# Side-chain replacements in a minibinder against a Micromonosporaceae ester cyclase

Target, ester cyclase from Micromonosporaceae (possibly a single domain): MPRMEFAAPVRVRSDTICGAKSFLRGARIMSVKDMEKLDDVGMKAWDDHDLEAWAAIFADKFEWRDDTQPDPLRTKDEAKKYMQAWMTAFPDMRVKTVNRVVTDDAVGAEIEFSGTNSGPMDMGGQRIPPTNKKVKAHATYFTKAKDGKIVEFHSHPNIAELMGQLGISGS

Starting minibinder, 78 residues: MSEEERLMRELIALNFENFFLFLEIKRLERAAREVSGSNPREAERYRREVRQLEREYERNSRAIRRIERRLERLKRRR

Here is the predicted structure of the unmutated complex.
Amino acid sequence: MPRMEFAAPVRVRSDTICGAKSFLRGARIMSVKDMEKLDDVGMKAWDDHDLEAWAAIFADKFEWRDDTQPDPLRTKDEAKKYMQAWMTAFPDMRVKTVNRVVTDDAVGAEIEFSGTNSGPMDMGGQRIPPTNKKVKAHATYFTKAKDGKIVEFHSHPNIAELMGQLGISGS
Amino acid sequence: MSEEERLMRELIALNFENFFLFLEIKRLERAAREVSGSNPREAERYRREVRQLEREYERNSRAIRRIERRLERLKRRR
Repeated sequence: MPRMEFAAPVRVRSDTICGAKSFLRGARIMSVKDMEKLDDVGMKAWDDHDLEAWAAIFADKFEWRDDTQPDPLRTKDEAKKYMQAWMTAFPDMRVKTVNRVVTDDAVGAEIEFSGTNSGPMDMGGQRIPPTNKKVKAHATYFTKAKDGKIVEFHSHPNIAELMGQLGISGS
Repeated sequence: MSEEERLMRELIALNFENFFLFLEIKRLERAAREVSGSNPREAERYRREVRQLEREYERNSRAIRRIERRLERLKRRR
């Protein structure tokens, strides 16, 4: 029952008295539980292919850095376009959380994404034709939130793993 | 392996290579801008590397187009 090897989410500070005092002093707009729910909403949006639900959890001002993008994404329209590109490439994509660590304002996670490359994949201006190969690959990300919305998102899809499963693993 | 499968593998590999070249080109362009005022000699070294990578990108793009035309012909023959 070894889930304890991951650090437990940091609890909000020691003033555990229910009520306004503890809440006001801790600035408890976000708790670990709130962050878990925010992350759950985001991953459900990806699993449901719901661009609007995904965009809605970002703050009006945010920064999304992804290893496949040369510059940060900073608008909800850009965030929807990024997600749409993955959904176009993998119309049957599913997303599953493998591991995560959650604090009262952050998430670090490892996910598995799976699907069939039955559509073209647009990566950095390259249109990679559909291969019809099935993939099961991994990504990691970090999320920072403020006032119940994502203000920073850093994502790292394992492109080497994806390339290998699409049939270009040479050596 | 069929000709179609071999061509598709090559097409995918070239597109991924161009994807990585694109990312590296953009990284080097940014690096050149960051040092252009303080170290113009280093900025020019970055720009020379960019031009080298751009030539490789264009070579790959020509190969991609050739493979795409070949695949199109195979598809039309059924």

The target site combined a loop spanning Asp67 to Asp71, a strand-and-loop segment from Met121 to Thr131, and a hydrophobic patch of helical Ile159, Met163 and Leu166 with nearby Ile168. The binder's first helix lay across it, joined by Tyr57 from the second helix. Below, residues numbered 57 or lower belong to the binder, and all higher ones to the target.

All structures and binding effects came from computation, not experiment. Each candidate was built from and compared with the parent, the leading design at that point, which changed only where stated.

## p.Ile12Phe + p.Lys26Ala

Binder Ile12 rested against target Ile128, Thr131 and Ile168, and Lys26 against Pro70. Replacing them with phenylalanine and alanine was predicted to be severely damaging. No reliable binding arrangement emerged. The ring may have crowded its neighbours, or alanine may have left Pro70 uncovered.

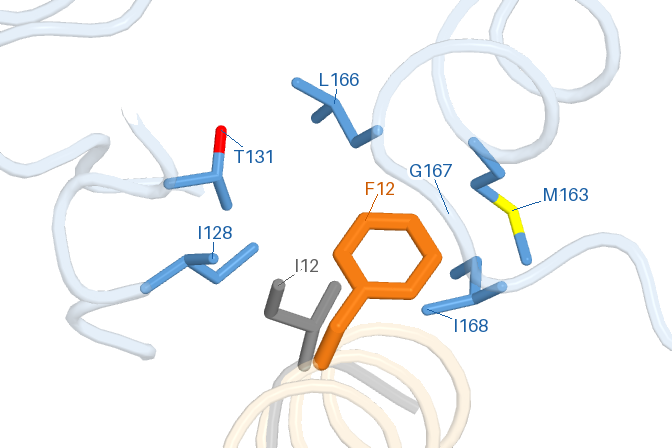
p.Ile12Phe overlaid on the parent's pose near Ile128, Thr131 and Ile168, with the old side chain gray, the new one orange and target residues blue. Each close-up shows one of several predicted models, with close polar atoms joined by dashes; some don't hold up in repeat predictions, and the text doesn't count them.

## p.Ala13Val + p.Phe19His

Valine replaced Ala13, which grazed target Ile168, and histidine replaced Phe19, which contacted Thr68, Met123 and Gly124. The pair was expected to reduce affinity sharply, and the binder could not be placed with confidence. Histidine is more polar than phenylalanine and valine favors helices less than alanine, so either could have contributed.

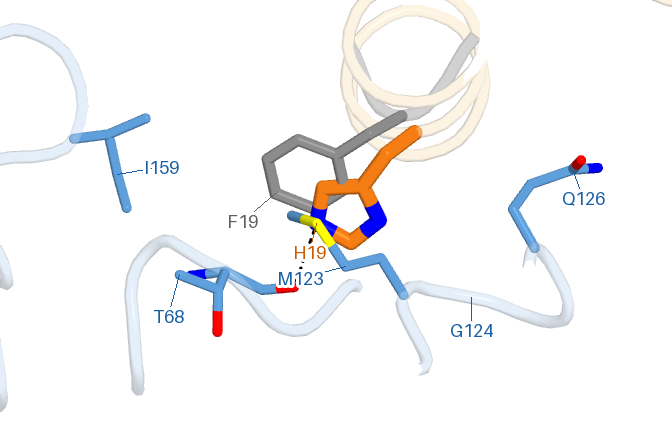
p.Phe19His with target Thr68, Met123 and Gly124.

## p.Leu23Val

Leu23, which lay against target Pro70, was shortened to valine. This replacement was predicted to be highly damaging, leaving the complex poorly defined. Lost reach or the lower helix propensity of a β-branched residue may have mattered.

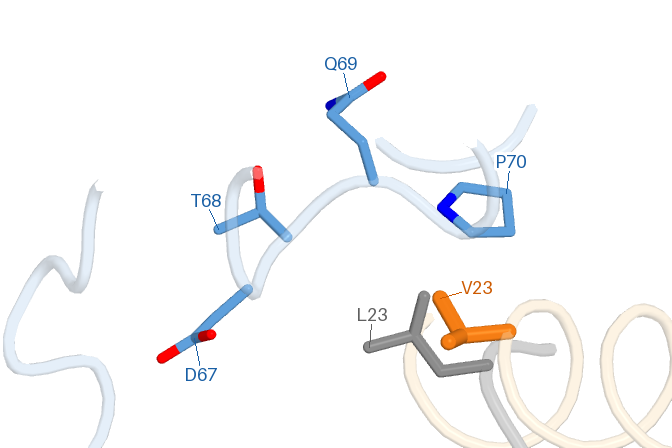
p.Leu23Val beside the target loop from Asp67 to Pro70.

## p.Asn18Asp + p.Phe19Leu

Asn18, in contact with target Gln126, became aspartate, while Phe19, on Thr68, Met123 and Gly124, became leucine. A large reduction in affinity was expected. Without a dependable model of the complex, the added charge and the missing ring remained equally possible causes.

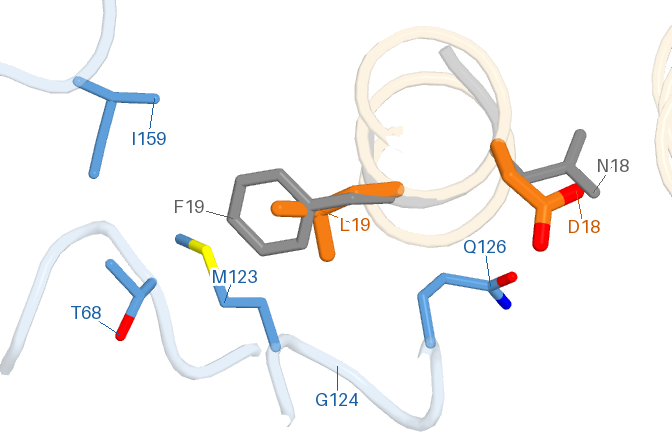
p.Asn18Asp + p.Phe19Leu superimposed on the parent's pose, near target Thr68, Met123 and Gln126.

## p.Phe16Trp + p.Leu23Val

Tryptophan replaced Phe16, which sat among target Met123, Ile128, Met163, Leu166 and Ile168, and valine again replaced Leu23 at Pro70. The combination was predicted to be tolerated, with no net gain.

Trp16 reached Met121 and kept Ile128, Met163 and Ile168, while Val23 touched Thr68 and Pro70. Contacts from Leu11 to Pro129, Ile12 to Ile128 and Asn18 to Gln126 disappeared. Since Val23 alone had fared so poorly, the larger ring apparently compensated for it, perhaps by reseating the helix.

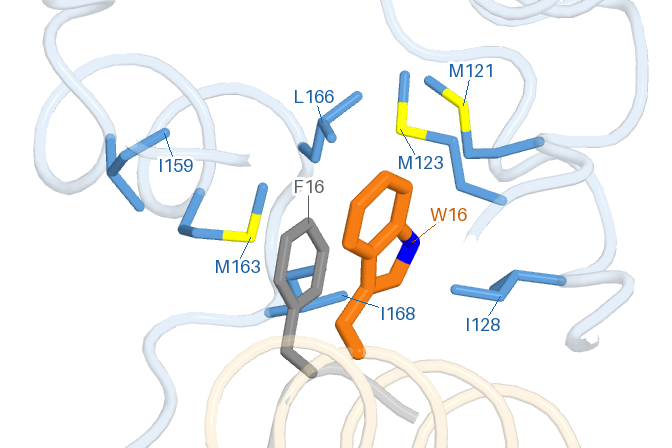
p.Phe16Trp among target Met121, Met123, Ile128, Met163 and Ile168.

## p.Leu23Arg

Arginine took the place of Leu23 against target Pro70. Affinity was expected to fall steeply, and no trustworthy complex was obtained. A long, charged side chain was probably a poor partner for the nonpolar proline ring.

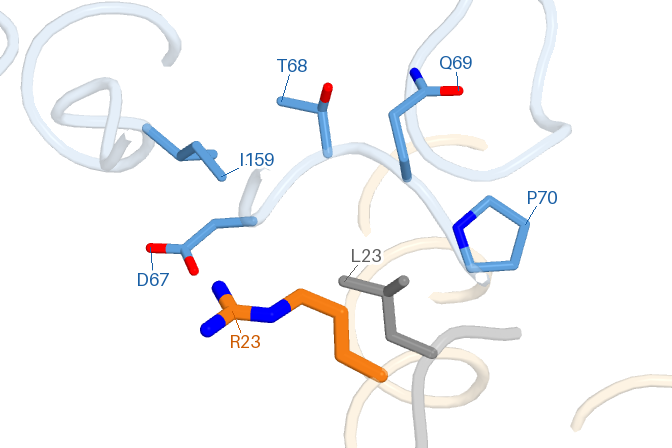
p.Leu23Arg near target Thr68, Gln69 and Pro70.

## p.Phe19Tyr

This candidate added a hydroxyl to Phe19, the ring contacting target Thr68, Met123 and Gly124. It was predicted to be damaging. Tyr19 hydrogen-bonded to the Thr68 backbone and retained Met123, but lost Gly124, and Phe16 lost Leu166. The new bond apparently did not repay the disturbed packing.

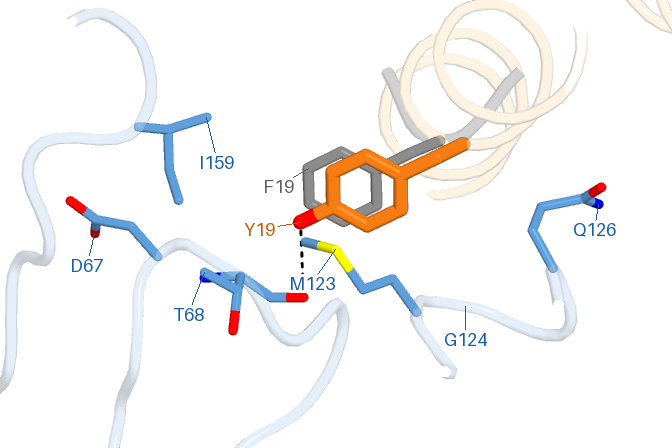
p.Phe19Tyr with target Thr68, Met123 and Gly124.

## p.Phe20Tyr

Phe20, which covered target Ile159 and Met163, became tyrosine. The replacement was expected to reduce affinity. Tyr20 kept the same partners, so the contacts did not explain the decline, although a hydroxyl beside a hydrophobic patch may carry a desolvation cost.

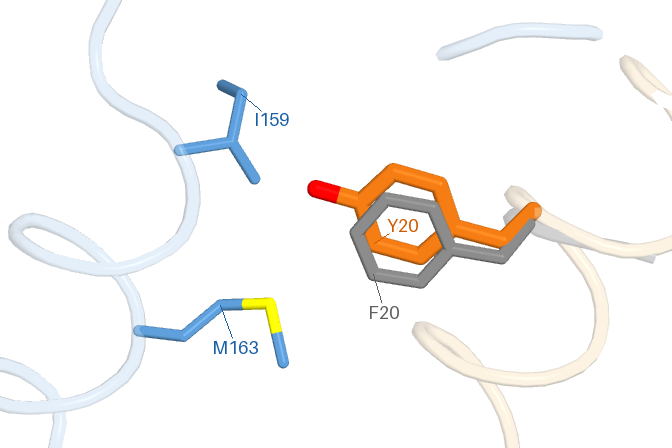
p.Phe20Tyr against target Ile159 and Met163.

## p.Ala13Pro + p.Leu23Ala

Proline replaced Ala13, at the edge of target Ile168, and alanine replaced Leu23, on Pro70. Together they were predicted to be very damaging, and the binder's position became uncertain. Proline interrupts helical hydrogen bonding and alanine offers little packing surface, making both plausible causes.

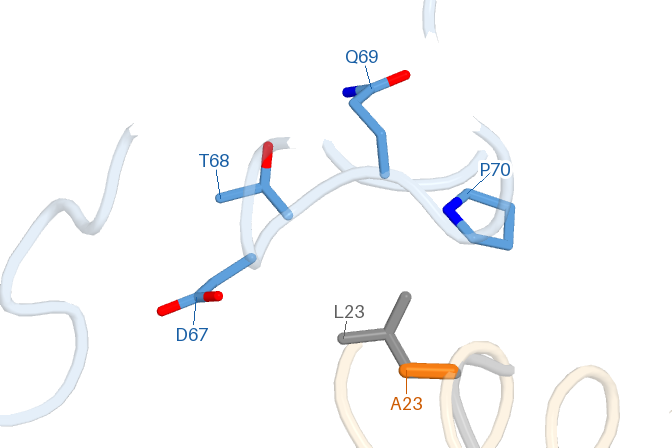
p.Leu23Ala overlaid on the parent's pose beside target Asp67 to Pro70.

## p.Ala13Tyr + p.Phe20Arg

Ala13, in marginal contact with target Ile168, became tyrosine, and Phe20, on Ile159 and Met163, became arginine. The expected result was a major loss of affinity. No credible binding mode was found. Charge on the hydrophobic patch was a likely liability, but the bulk of Tyr13 could not be excluded.

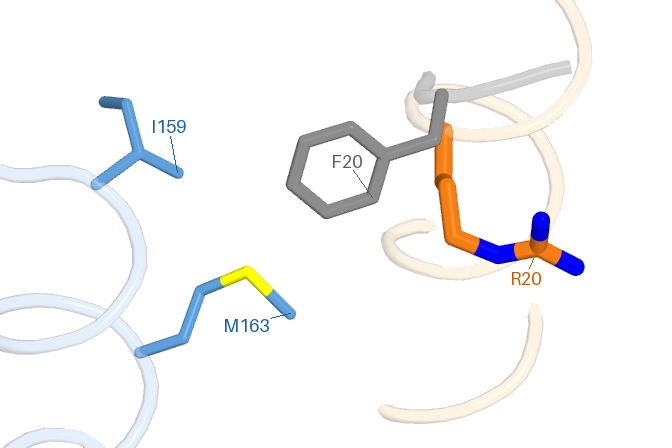
p.Phe20Arg with target Ile159 and Met163.

## p.Ala13Gln + p.Tyr57His

Glutamine replaced Ala13 near target Ile168, and histidine replaced Tyr57, which leaned on and hydrogen-bonded to Gln126. Predicted affinity was essentially unchanged, so the parent was kept. Gln13 only brushed Ile168, and His57 only brushed Gln126. The tyrosine's hydrogen bond therefore seemed dispensable in this context.

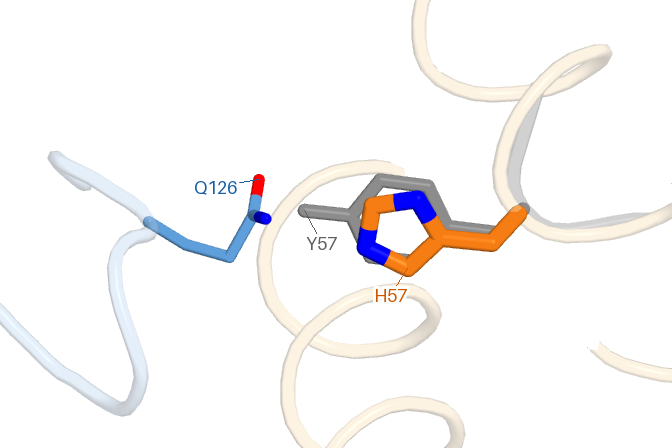
p.Tyr57His beside target Gln126.

## p.Phe19Leu + p.Arg30Glu

Leucine replaced Phe19 at target Thr68, Met123 and Gly124. Glutamate replaced Arg30, which formed a salt bridge with Asp71 and a hydrogen bond to the Pro70 backbone. This candidate was expected to reduce affinity.

Leu19 held only Met123, Phe16 lost its own Met123 contact, and Glu30 made no stable target contact. Reduced packing and a negative charge near Asp71 could both have contributed.

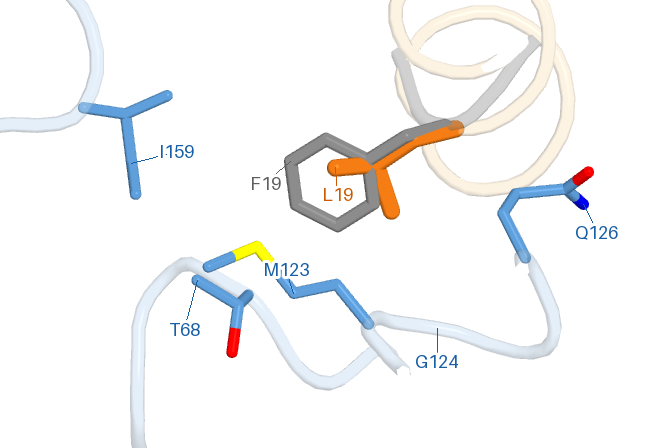
p.Phe19Leu with target Thr68, Met123 and Gly124.

## p.Phe22Asn

Phe22, which lay over target Pro70 and Gly124, became asparagine. The replacement was predicted to be tolerated but brought no advantage. Asn22 scarcely reached either residue, Phe19 exchanged Gly124 for Ile159, and Phe16 lost Leu166. A ring at position 22 thus appeared inessential, perhaps because the neighbouring packing could adjust.

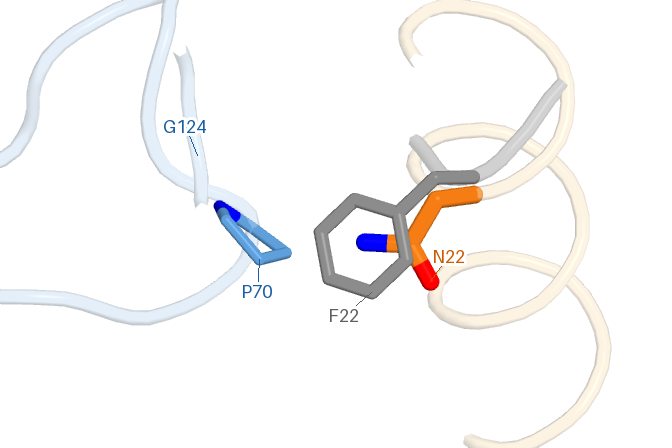
p.Phe22Asn near target Pro70 and Gly124.

## p.Phe22Pro + p.Tyr57Phe

Proline replaced Phe22 at target Pro70 and Gly124, and phenylalanine replaced Tyr57, the hydrogen-bond partner of Gln126. The prediction was severe damage, with no well-defined complex. Earlier candidates had tolerated losing the position 22 ring or the position 57 hydroxyl, so helix distortion by proline was the likelier cause, though it was not tested alone.

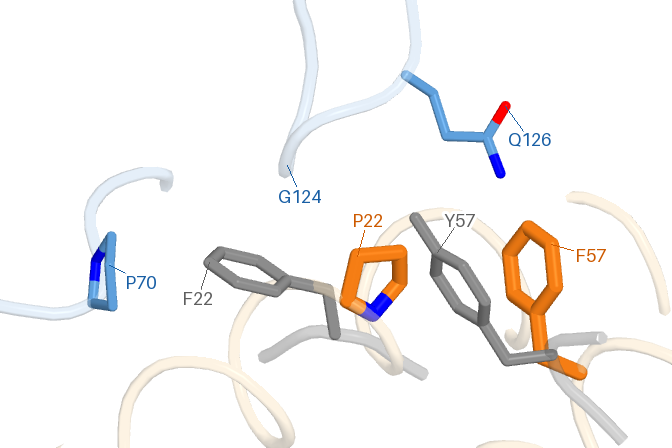
p.Phe22Pro + p.Tyr57Phe with target Pro70, Gly124 and Gln126.

## p.Phe22Lys

Lysine was substituted for Phe22, the ring over target Pro70 and Gly124. It was expected to leave affinity about the same, and was not retained.

Lys22 contacted Pro70 and hydrogen-bonded to the Gly124 backbone. The salt bridge with Asp71 passed from Arg30 to Lys26, Phe19 gained Ile159, and Phe16 lost Leu166. These gains and losses seemed to balance.

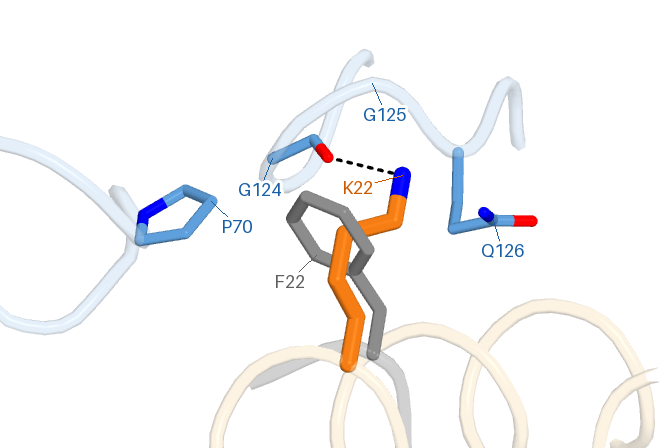
p.Phe22Lys beside target Pro70, Gly124 and Gln126.

## p.Ile12Val + p.Phe22Trp

Ile12, against target Ile128, Thr131 and Ile168, was trimmed to valine, while Phe22, on Pro70 and Gly124, was enlarged to tryptophan. The pair was predicted to be advantageous and became the new parent.

Val12 kept the former contacts and added Pro129, Trp22 still covered Pro70 and Gly124, and Phe19 lost Gly124. The smaller residue may have let the helix settle closer, or the indole may have offered more surface. Neither replacement was examined separately.

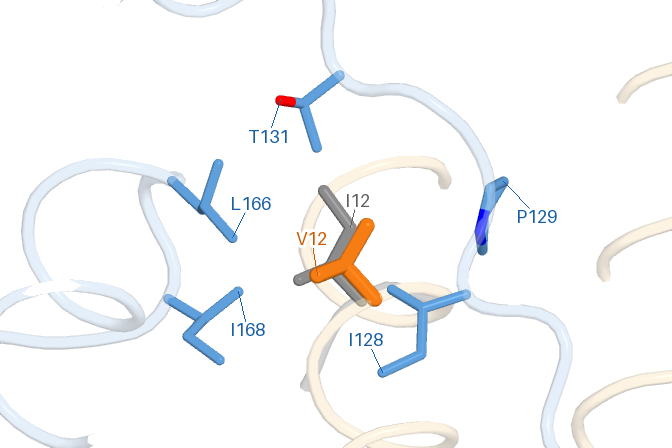
p.Ile12Val among target Ile128, Pro129, Thr131 and Ile168.

## p.Phe19Trp

Phe19, now touching target Thr68 and Met123, became tryptophan. Lower affinity was expected for this candidate. Trp19 kept both partners, reached Ile159 and hydrogen-bonded to the Thr68 backbone, but Phe16 lost Met123. As with tyrosine, a larger ring at position 19 seemed to gain a bond at the expense of Phe16's packing.

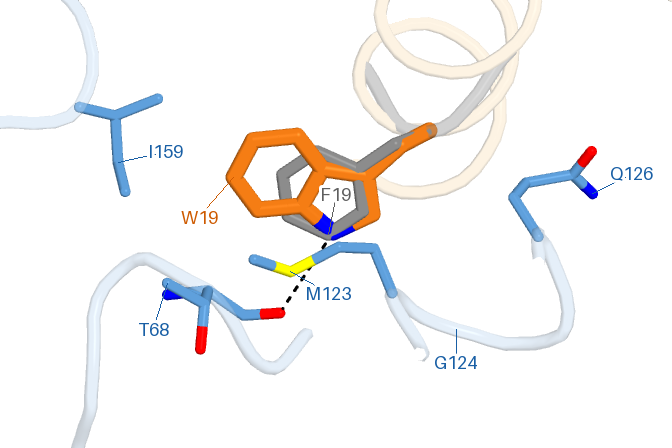
p.Phe19Trp with target Thr68, Met123 and Ile159.

## p.Asn15His

Histidine replaced Asn15, which rested on target Ile128. It was expected to enhance affinity and was carried forward. His15 kept Ile128 and formed a hydrogen bond with Gln126. Val12 lost Pro129, and Tyr57 no longer leaned on Gln126 but kept its hydrogen bond. The imidazole probably suited this mixed surface by offering both a flat packing face and a polar nitrogen.

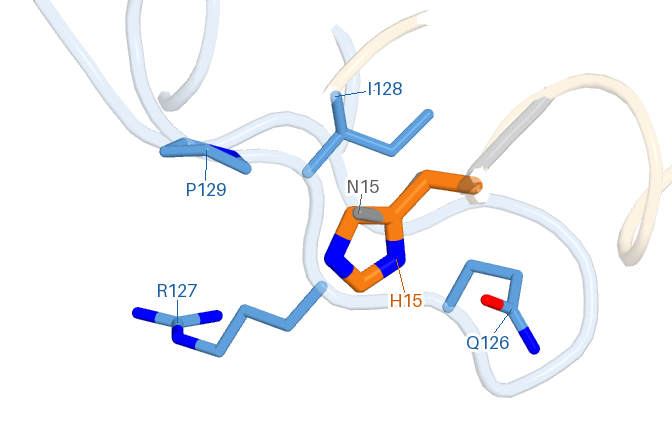
p.Asn15His beside target Gln126 and Ile128.

## Final design and interface preferences

The best design carried p.Ile12Val + p.Asn15His + p.Phe22Trp. Its interface was modelled with confidence, and it was expected to enhance affinity greatly relative to the start.

Final sequence: MSEEERLMRELVALHFENFFLWLEIKRLERAAREVSGSNPREAERYRREVRQLEREYERNSRAIRRIERRLERLKRRR

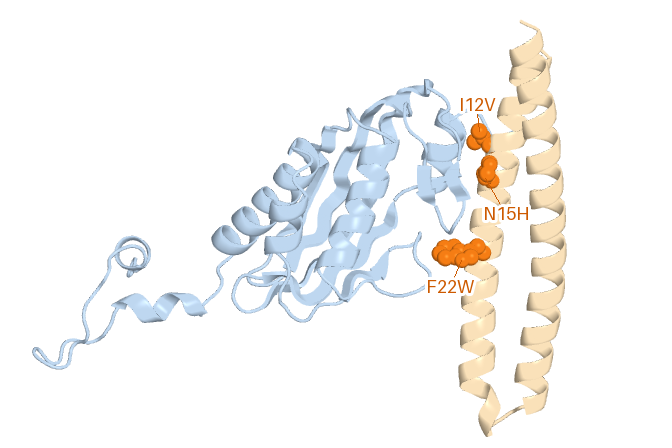
The final complex, with the target pale blue, the binder pale orange and side chains differing from the start as orange spheres.

The predictions favored an intact first helix with a hydrophobic central face. Binder Phe16 sat among target Met121, Met123, Ile128, Met163, Leu166 and Ile168, with Phe19 on Thr68 and Met123, Phe20 on Ile159 and Met163, and Leu23 on Thr68 to Pro70. Position 16 accepted tryptophan alongside Val23, whereas nothing tried at 19, 20 or 23 improved on phenylalanine, phenylalanine and leucine, respectively.

Toward one end, the models favored a compact aliphatic residue at 12, tested as valine together with Trp22, and histidine at 15 to span target Ile128 and Gln126. Toward the other, position 22 also accepted polar side chains, and basic residues at 26 and 30 complemented Pro70 and Asp71. The Tyr57 hydrogen bond appeared optional.

The predictions argued against hydroxyls on rings 19 and 20, a larger ring at 19, and arginine or, by itself, valine at 23. From paired replacements, they also cautioned against helical prolines, phenylalanine at 12, charge on the hydrophobic patch and an acid facing Asp71. An added hydrogen bond was favored where the central hydrophobic packing survived.